User: Which surface does this antibody Fv cover on its target, the core-binding (CB) domain-containing protein from Streptomyces rapamycinicus?

Target: MGPGLALSVFVTALSEKWPVLERHERAAEWLQIGLDLGRAPRTIDAYARGLSEFLLACERDGIDPEGANRSHVASFVGELRTQLPLPVR

Starting Fv: VH: EVKLVESGGGLVQPGGSLKLSCATSGFTFSKAILYWVRQNSEKRLEWVAFINNKGSRIFYADIVKGRFTISRDNAKNTLYLQMSRLKSEDTAMYYCTRIEVRISDEDVQIVGFSDWGQGTLVTVSA VL: DIQMTQTTSSLSASLGDRVTISCRASQDIRNSLNWYQQKPDGTVKLLIFYTDDLYSGVPSRFSGSGSGTDYSLTISNLEQEDIATYFCQQYYGDTWTFGGGTKLEIL

Co-folded model of the target and the binder:
């Protein structure tokens, strides 16, 4: 299942805030995980920030984030949910 | 002032082809998210095709998939729609539109189709 | 796809009246609903986004309301320039869909 129009618009806009998202083709898929877990644009914004930090760390350390195993990605998404939940607007 | 001007519409026979253009000014085209939206003879509005700012994400309505190609030329500030294998149900007024998104420190908000051209008419008739 | 239904296709009213145009979604769209005005010459303008946020430059006599599946556009103190067709549009689903439109005529 491909991402919907709303996700594509959000990814485009979020890439202005966090340009690393444009450098990683699977960013939209990973933000879809956040959409499945979150409900509001602020929740998506928080996931995009966390994903951006993860991707930047991968670039600095020379790690291929697309090759990261599923447990690393799932742990990162889980941490975002528990650490800084944003108010639903 | 934001301006979008469509051109390239006309009368074609079924199976024919047309290429629509949308010349733009008054905004940073290379950052814009753009759509083609059409209005048929029954006055229903239907989205047709989406292209993001870089052209790296493109989506089509199911009814035009495989027949229409959206593209953009950021150097010319112009959006295109190549239409092939046209059918009578493709008869419509075709609008070029821009999606407005507002970005703040606190969130990202989709506003909507804030800018529309005047449209270009495509008539597919035997 | 999420279907958007505007059951009233045509509506007549007098200058100065208040009218309400309804729009129903086939499922909850979480207030992700916009209203557009199409003038008789074909010019389309965004009026209201996110259910009730008035777009820049739009007169305050336009207002929106609703939640869940049921949404409304209200136009107060009708003016001649309000002769137009009004469309709702949802942006919650995978595809973005429009209502069938409500044509407003002023007698």
């Amino acid at each position: 299942m491909g991402p919907g129009l709303a996700l594509s618009v959000f990814v485009t806009a979020l890439s202005e805030k966090w340009p690393v998202l444009e450098r990683h083709e699977r960013a939209a898929e990973w933000l879809q995980i956040g959409l499945d877990l979150g409900r509001a644009p602020r929740t998506i914004d928080a996931y995009a920030r966390g994903l951006s930090e993860f991707l930047l760390a991968c670039e600095r350390d020379g790690i291929d984030p697309e090759g990261a195993n599923r447990s690393h990605v799932a742990s990162f998404v889980g941490e975002l949910r528990t650490q800084l939940p944003l108010p639903v607007r | 002032e934001v301006k979008l001007v469509e051109s390239g519409g006309g009368l074609v026979q079924p199976g024919g082809s047309l290429k629509l253009s949308c010349a733009t000014s008054g905004f940073t085209f290379s950052k814009a998210i753009l759509y083609w939206v059409r209005q048929n003879s029954e006055k229903r509005l239907e989205w047709v095709a989406f292209i993001n700012n870089k052209g790296s994400r493109i989506f089509y309505a199911d009814i035009v998939k495989g027949r229409f190609t959206i593209s953009r030329d950021n150097a010319k500030n112009t959006l295109y729609l190549q239409m092939s294998r046209l059918k009578s149900e493709d008869t419509a007024m075709y609008y070029c539109t821009r999606i407005e998104v507002r970005i703040s420190d606190e969130d990202v908000q989709i506003v909507g189709f804030s800018d529309w051209g005047q449209g270009t008419l495509v008539t597919v008739s035997a | 796809d999420i279907q958007m239904t505007q059951t009233t296709s045509s509506l007549s009213a007098s200058l100065g009246d208040r009218v309400t145009i309804s729009c129903r979604a086939s499922q909850d769209i979480r207030n992700s609903l916009n209203w557009y005005q199409q003038k008789p010459d074909g010019t389309v303008k965004l009026l209201i986004f996110y259910t009730d946020d008035l777009y820049s430059g739009v007169p305050s006599r336009f207002s929106g309301s609703g939640s869940g599946t049921d949404y409304s556009l209200t136009i107060s103190n009708l003016e001649q320039e309000d002769i137009a067709t009004y469309f709702c549009q949802q942006y919650y689903g995978d595809t973005w869909t429009f209502g069938g439109g409500t044509k407003l005529e002023i007698l």

Model: The modelled site is mostly helical, mixing hydrophobic and charged side chains, although the starting Fv has no reliable pose. All structures and binding effects here are computed, not measured. Numbering runs sequentially along each chain, and the template is the best design so far.

User: Verdict on heavy-chain isoleucine 99 to glutamate, with light-chain arginine 30 to lysine and tryptophan 96 to phenylalanine?

Model: Detrimental, by prediction. Neither design docks convincingly, so contacts cannot explain it.

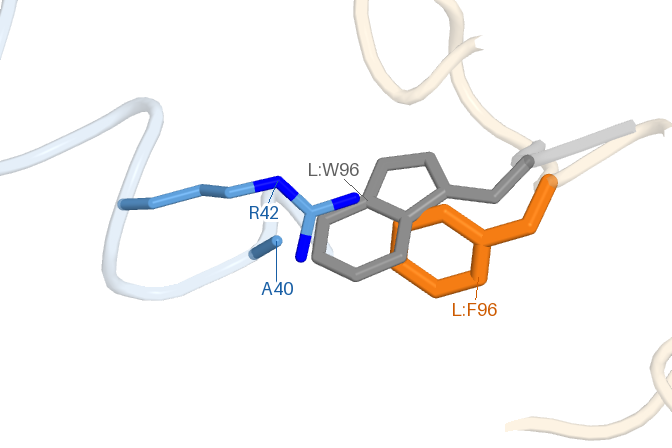
Light-chain tryptophan 96 (gray, overlaid on the new pose) to phenylalanine (orange), with target Ala40 and Arg42 (blue). Each close-up shows one of several predicted models, with close polar atoms joined by dashes; only those that persist from model to model count as bonds in the text.

User: Would a variant with heavy-chain asparagine 53 to tyrosine and aspartate 107 to isoleucine outcompete the template?

Model: No, it is expected to lose. Its placement remains too uncertain to say why.

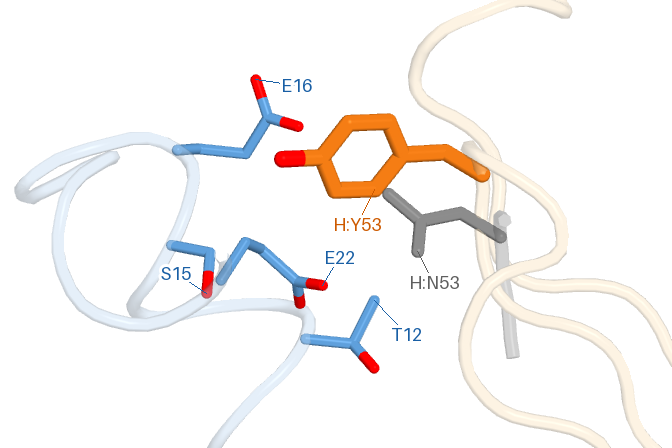
Heavy-chain asparagine 53 to tyrosine, with target Thr12, Ser15, Glu16 and Glu22.

User: Is heavy-chain serine 104 to threonine favourable or unfavourable?

Model: Neither; this CDR-H3 mutation is predicted to be neutral. The pose stays unsettled, and the starting Fv remains the template.

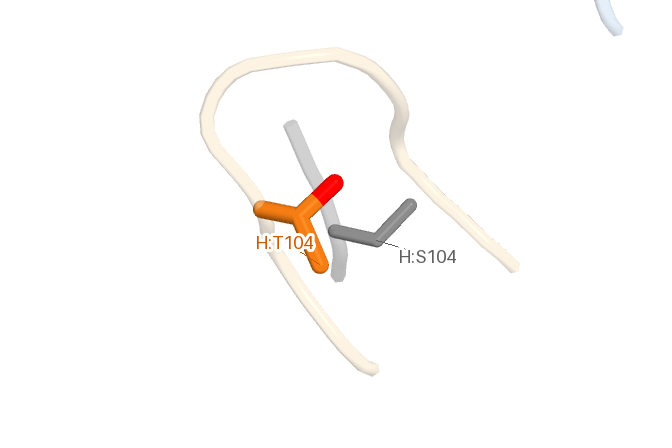
Heavy-chain serine 104 to threonine.

User: Does a variant with heavy-chain phenylalanine 50 to isoleucine and light-chain tyrosine 91 to arginine bind more tightly?

Model: No, less tightly in the model. Two aromatic rings disappear, but no dependable pose shows their role.

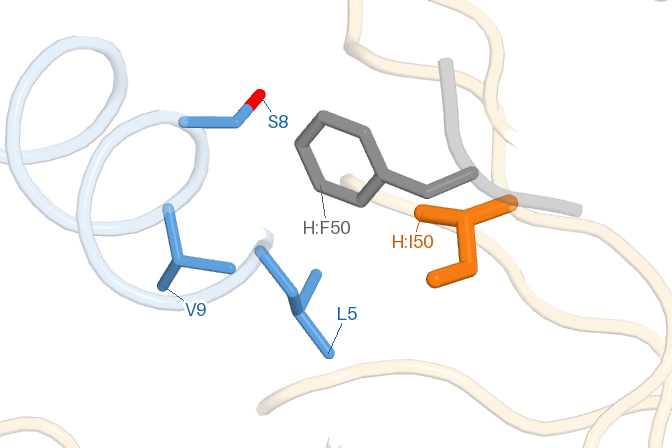
Heavy-chain phenylalanine 50 to isoleucine, with target Leu5, Ser8 and Val9.

User: Are heavy-chain valine 101 to tyrosine and light-chain serine 32 to tyrosine likely to make the binder stickier?

Model: Yes, it is predicted to be stickier, and this becomes the template. A defined pose emerges, with heavy-chain Tyr101 in CDR-H3 lying against target Val9, Ala13 and Glu16 and hydrogen-bonding to the glutamate. A ring tipped with a hydroxyl plausibly suits this partly nonpolar helix face. Light-chain Tyr32 makes no consistent contact here, though the pair's effects cannot be separated.

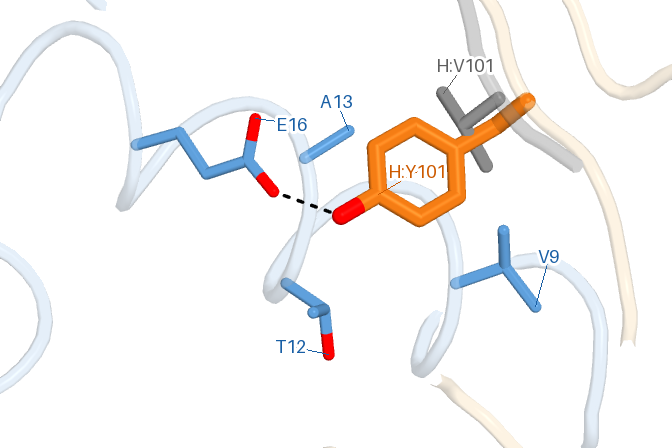
Heavy-chain valine 101 to tyrosine, with target Val9, Thr12, Ala13 and Glu16.

User: After heavy-chain arginine 57 to phenylalanine and aspartate 107 to proline, plus light-chain arginine 30 to serine, is binding more or less avid?

Model: More avid, the prediction suggests, and all three carry forward. Heavy-chain Phe57 reaches target Pro3, Ser8 and Val11, where arginine meets only Ser8. Heavy-chain Pro107 settles against target Pro41, Arg42 and Asp45, which aspartate merely grazes. Better nonpolar packing and less repulsion from Asp45 may both help. Light-chain position 30 has no stable contact either way.

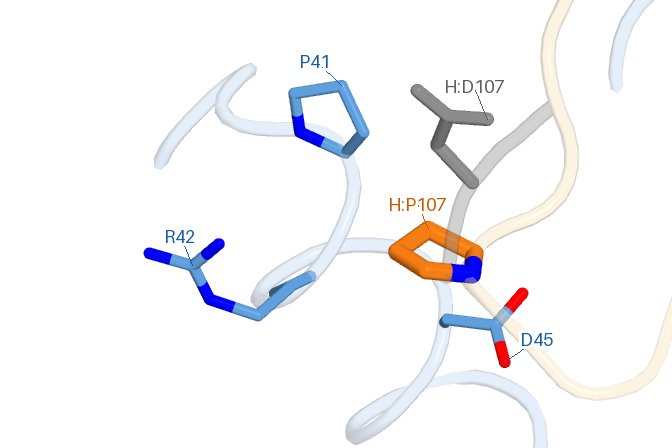
Heavy-chain aspartate 107 to proline, with target Pro41, Arg42 and Asp45.

User: Verdict on heavy-chain isoleucine 99 to glutamine?

Model: Beneficial, as computed, so it joins the template. Both residues touch target Val9 from CDR-H3, leaving no obvious local explanation. Light-chain Gly93 gains a backbone hydrogen bond with target Ala6, perhaps through a subtle shift in seating.

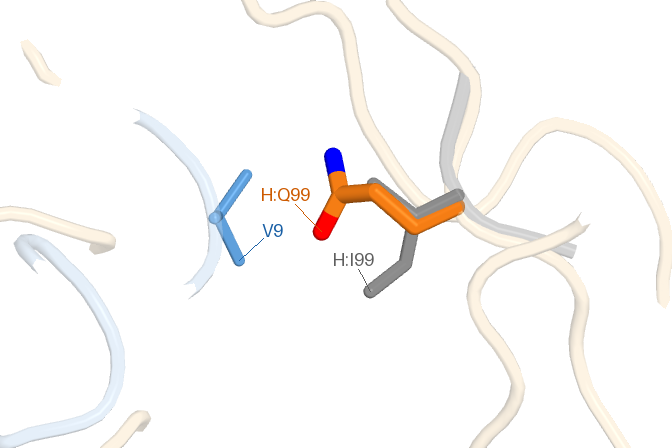
Heavy-chain isoleucine 99 to glutamine, with target Val9.

User: Would a variant with heavy-chain proline 107 to aspartate and valine 108 to proline outcompete the template?

Model: No, it is predicted to lose badly. Heavy-chain Asp107 shifts to target Thr43 and Ile44. Heavy-chain Pro108 meets target Phe10, Ala13 and Leu14 but lacks valine's backbone hydrogen bond to Asp45. Light-chain Tyr32 also lets go of target Arg39, which it holds in the template. Moving the rigid proline probably reshapes CDR-H3.

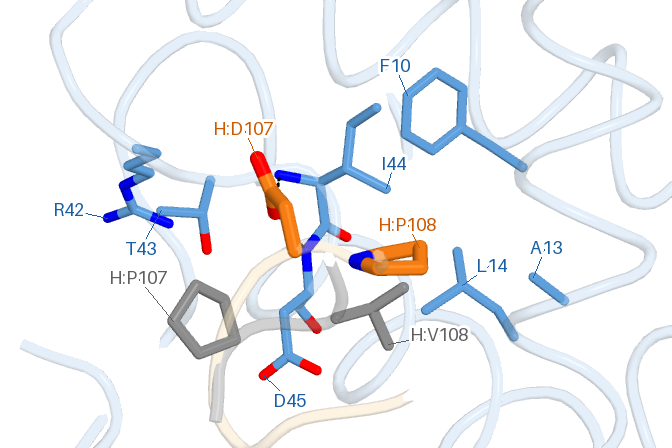
Heavy-chain proline 107 to aspartate and valine 108 to proline, with target residues including Phe10, Leu14, Ile44 and Asp45.

User: Are heavy-chain serine 56 to arginine, phenylalanine 59 to leucine and serine 104 to threonine, with light-chain tryptophan 96 to tyrosine, favourable or unfavourable?

Model: Favourable in the prediction, making this the template. Unlike the serines, heavy-chain Arg56 hydrogen-bonds to the backbone of target Glu25, and heavy-chain Thr104 uses its own backbone to bond with target Lys17. The smaller heavy-chain Leu59 and light-chain Tyr96 give up some contacts but keep target Leu5, while heavy-chain Gln99 leaves target Val9. No single mutation can take the credit.

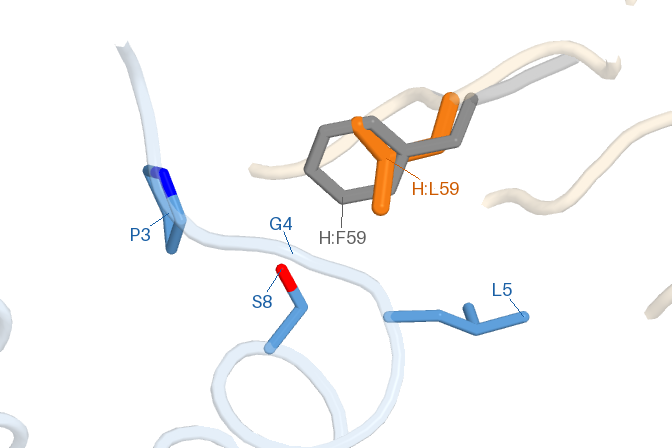
Heavy-chain phenylalanine 59 to leucine, with target Pro3, Gly4, Leu5 and Ser8.

User: Does the variant with light-chain asparagine 31 to lysine bind more tightly?

Model: No, about as tightly in the model, so the template stands. Neither residue engages the target steadily from CDR-L1. Hydrogen bonds from heavy-chain Arg56 and Val108 disappear without evident cost.

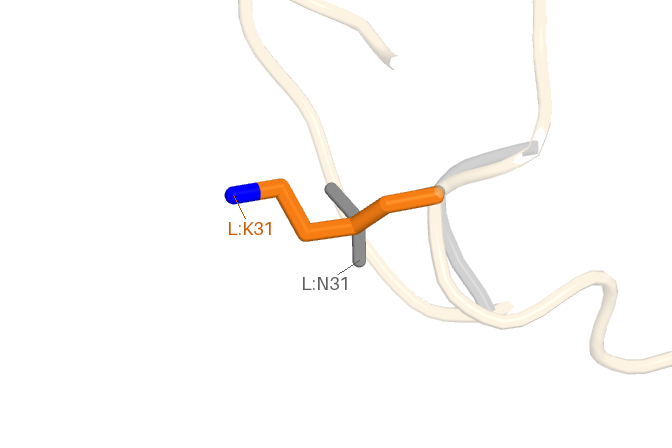
Light-chain asparagine 31 to lysine.

User: Are heavy-chain tyrosine 101 to leucine and threonine 104 to glutamate, plus light-chain tyrosine 92 to threonine, likely to make it stickier?

Model: No, it is expected to be far less sticky. Heavy-chain Leu101, lacking a hydroxyl, keeps target Ala13 but loses Glu16. Heavy-chain Glu104 drops the bond to target Lys17, and light-chain Thr92 abandons target Arg39, only brushing Ala6. These losses apparently outweigh new bonds elsewhere, though their shares are unknown.

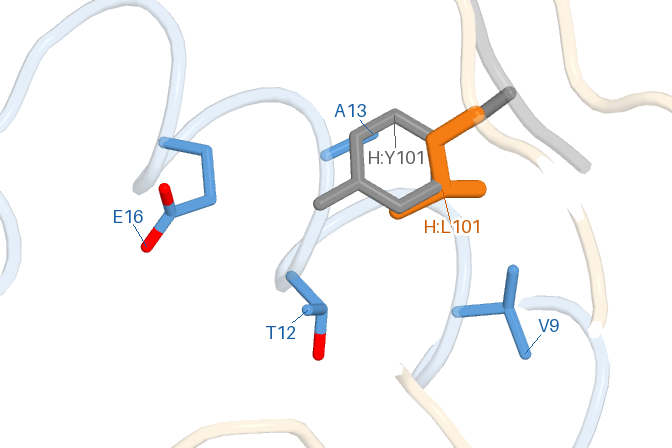
Heavy-chain tyrosine 101 to leucine, with target Val9, Thr12, Ala13 and Glu16.

User: After heavy-chain glycine 55 to alanine and light-chain aspartate 52 to serine, is binding more or less avid?

Model: Apparently neither; predicted binding is about unchanged, and neither is kept. These CDR-H2 and CDR-L2 positions have no lasting target contact before or after.

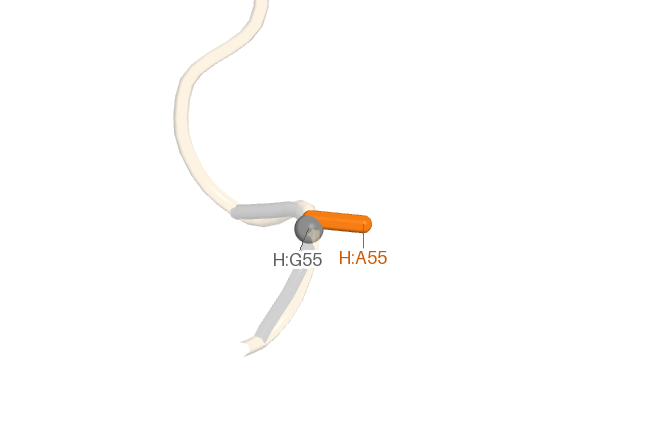
Heavy-chain glycine 55 to alanine.

User: Verdict on light-chain tyrosine 50 to aspartate and tyrosine 92 to valine?

Model: Strongly detrimental, by prediction. In the template, light-chain Tyr50 rests on target Pro41, while light-chain Tyr92 lies against target Arg39 and bonds to it through its own backbone. Neither shorter replacement holds on, suggesting that this patch needs the reach of aromatic rings.

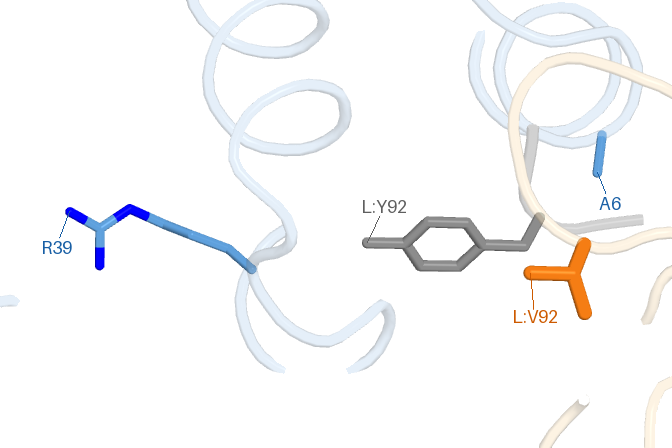
Light-chain tyrosine 92 to valine, with target Ala6 and Arg39.

User: Would the variant with heavy-chain proline 107 to glutamate outcompete the template?

Model: No, the model has it losing. Glutamate only skims target Lys17 and Pro41, giving up proline's fit against Pro41, Arg42 and Asp45. As with aspartate, a more flexible, acidic residue may sit poorly near target Asp45.

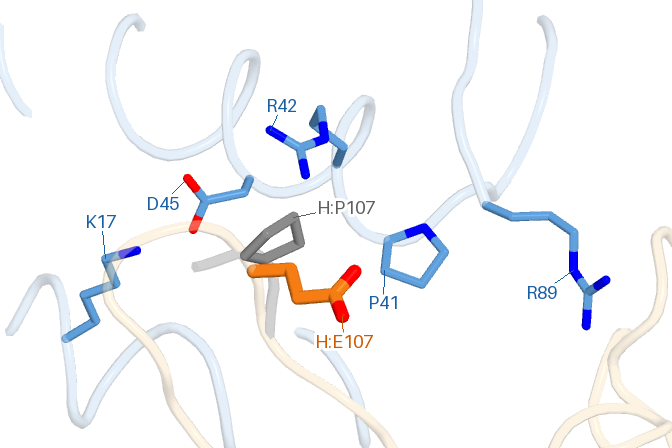
Heavy-chain proline 107 to glutamate, with target Lys17, Pro41, Arg42, Asp45 and Arg89.

User: Are heavy-chain isoleucine 33 to valine and glutamate 106 to arginine, with light-chain serine 30 to proline, favourable or unfavourable?

Model: Unfavourable, as computed. Heavy-chain Ile33 in CDR-H1 covers target Val9 and Thr12, whereas valine scarcely reaches Thr12. Heavy-chain Arg106 retains the backbone bond to target Lys17, and light-chain Pro30 loses a faint touch on target Arg39. Thinner packing could be responsible, but so could the charge reversal or the proline.

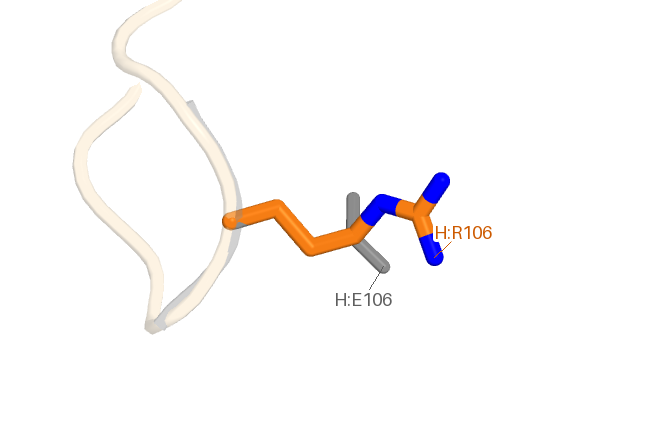
Heavy-chain glutamate 106 to arginine.

User: Does light-chain aspartate 52 to serine alone make it bind more tightly?

Model: No, about as tightly by prediction, so it is not adopted. Neither residue contacts the target consistently. Heavy-chain Val108 loses its bond to target Asp45, again with no apparent penalty.

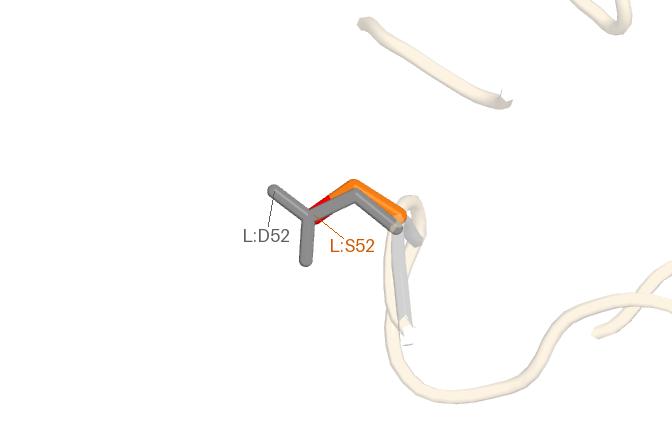
Light-chain aspartate 52 to serine.

User: Which design is best overall?

Model: The current template, predicted to bind far better than the start, with a confidently modelled interface. It gains heavy-chain Arg56, Phe57, Leu59, Gln99, Tyr101, Thr104 and Pro107, and light-chain Ser30, Tyr32 and Tyr96.

Final Fv: VH: EVKLVESGGGLVQPGGSLKLSCATSGFTFSKAILYWVRQNSEKRLEWVAFINNKGRFILYADIVKGRFTISRDNAKNTLYLQMSRLKSEDTAMYYCTRQEYRITDEPVQIVGFSDWGQGTLVTVSA VL: DIQMTQTTSSLSASLGDRVTISCRASQDISNYLNWYQQKPDGTVKLLIFYTDDLYSGVPSRFSGSGSGTDYSLTISNLEQEDIATYFCQQYYGDTYTFGGGTKLEIL

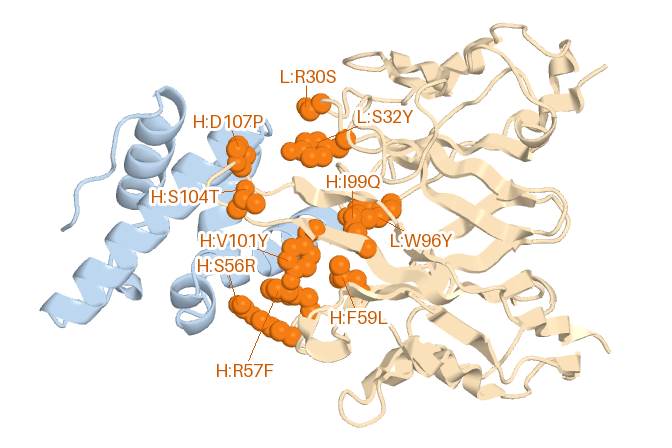
The final complex, with the target pale blue, the binder pale orange and mutated side chains as orange spheres.

User: What does this target want from a binder?

Model: The predictions favour nonpolar and aromatic cover around the target's first helix: heavy-chain Phe50, Leu59 and light-chain Tyr96 on target Leu5, heavy-chain Ile33 on target Val9, and heavy-chain Phe57 on target Val11. Further along, they favour heavy-chain Tyr101 packing and bonding with target Glu16, and CDR-H3 backbone bonds to target Lys17. Glutamine is preferred to isoleucine at heavy-chain 99, perhaps indirectly.

Between target Arg39 and Asp45, they favour rigid heavy-chain Pro107 and light-chain tyrosines at 32, 50 and 92. They argue against acidic residues at heavy-chain 107, moving that proline to 108, and shrinking the interface tyrosines, although the last lesson rests on combined mutations.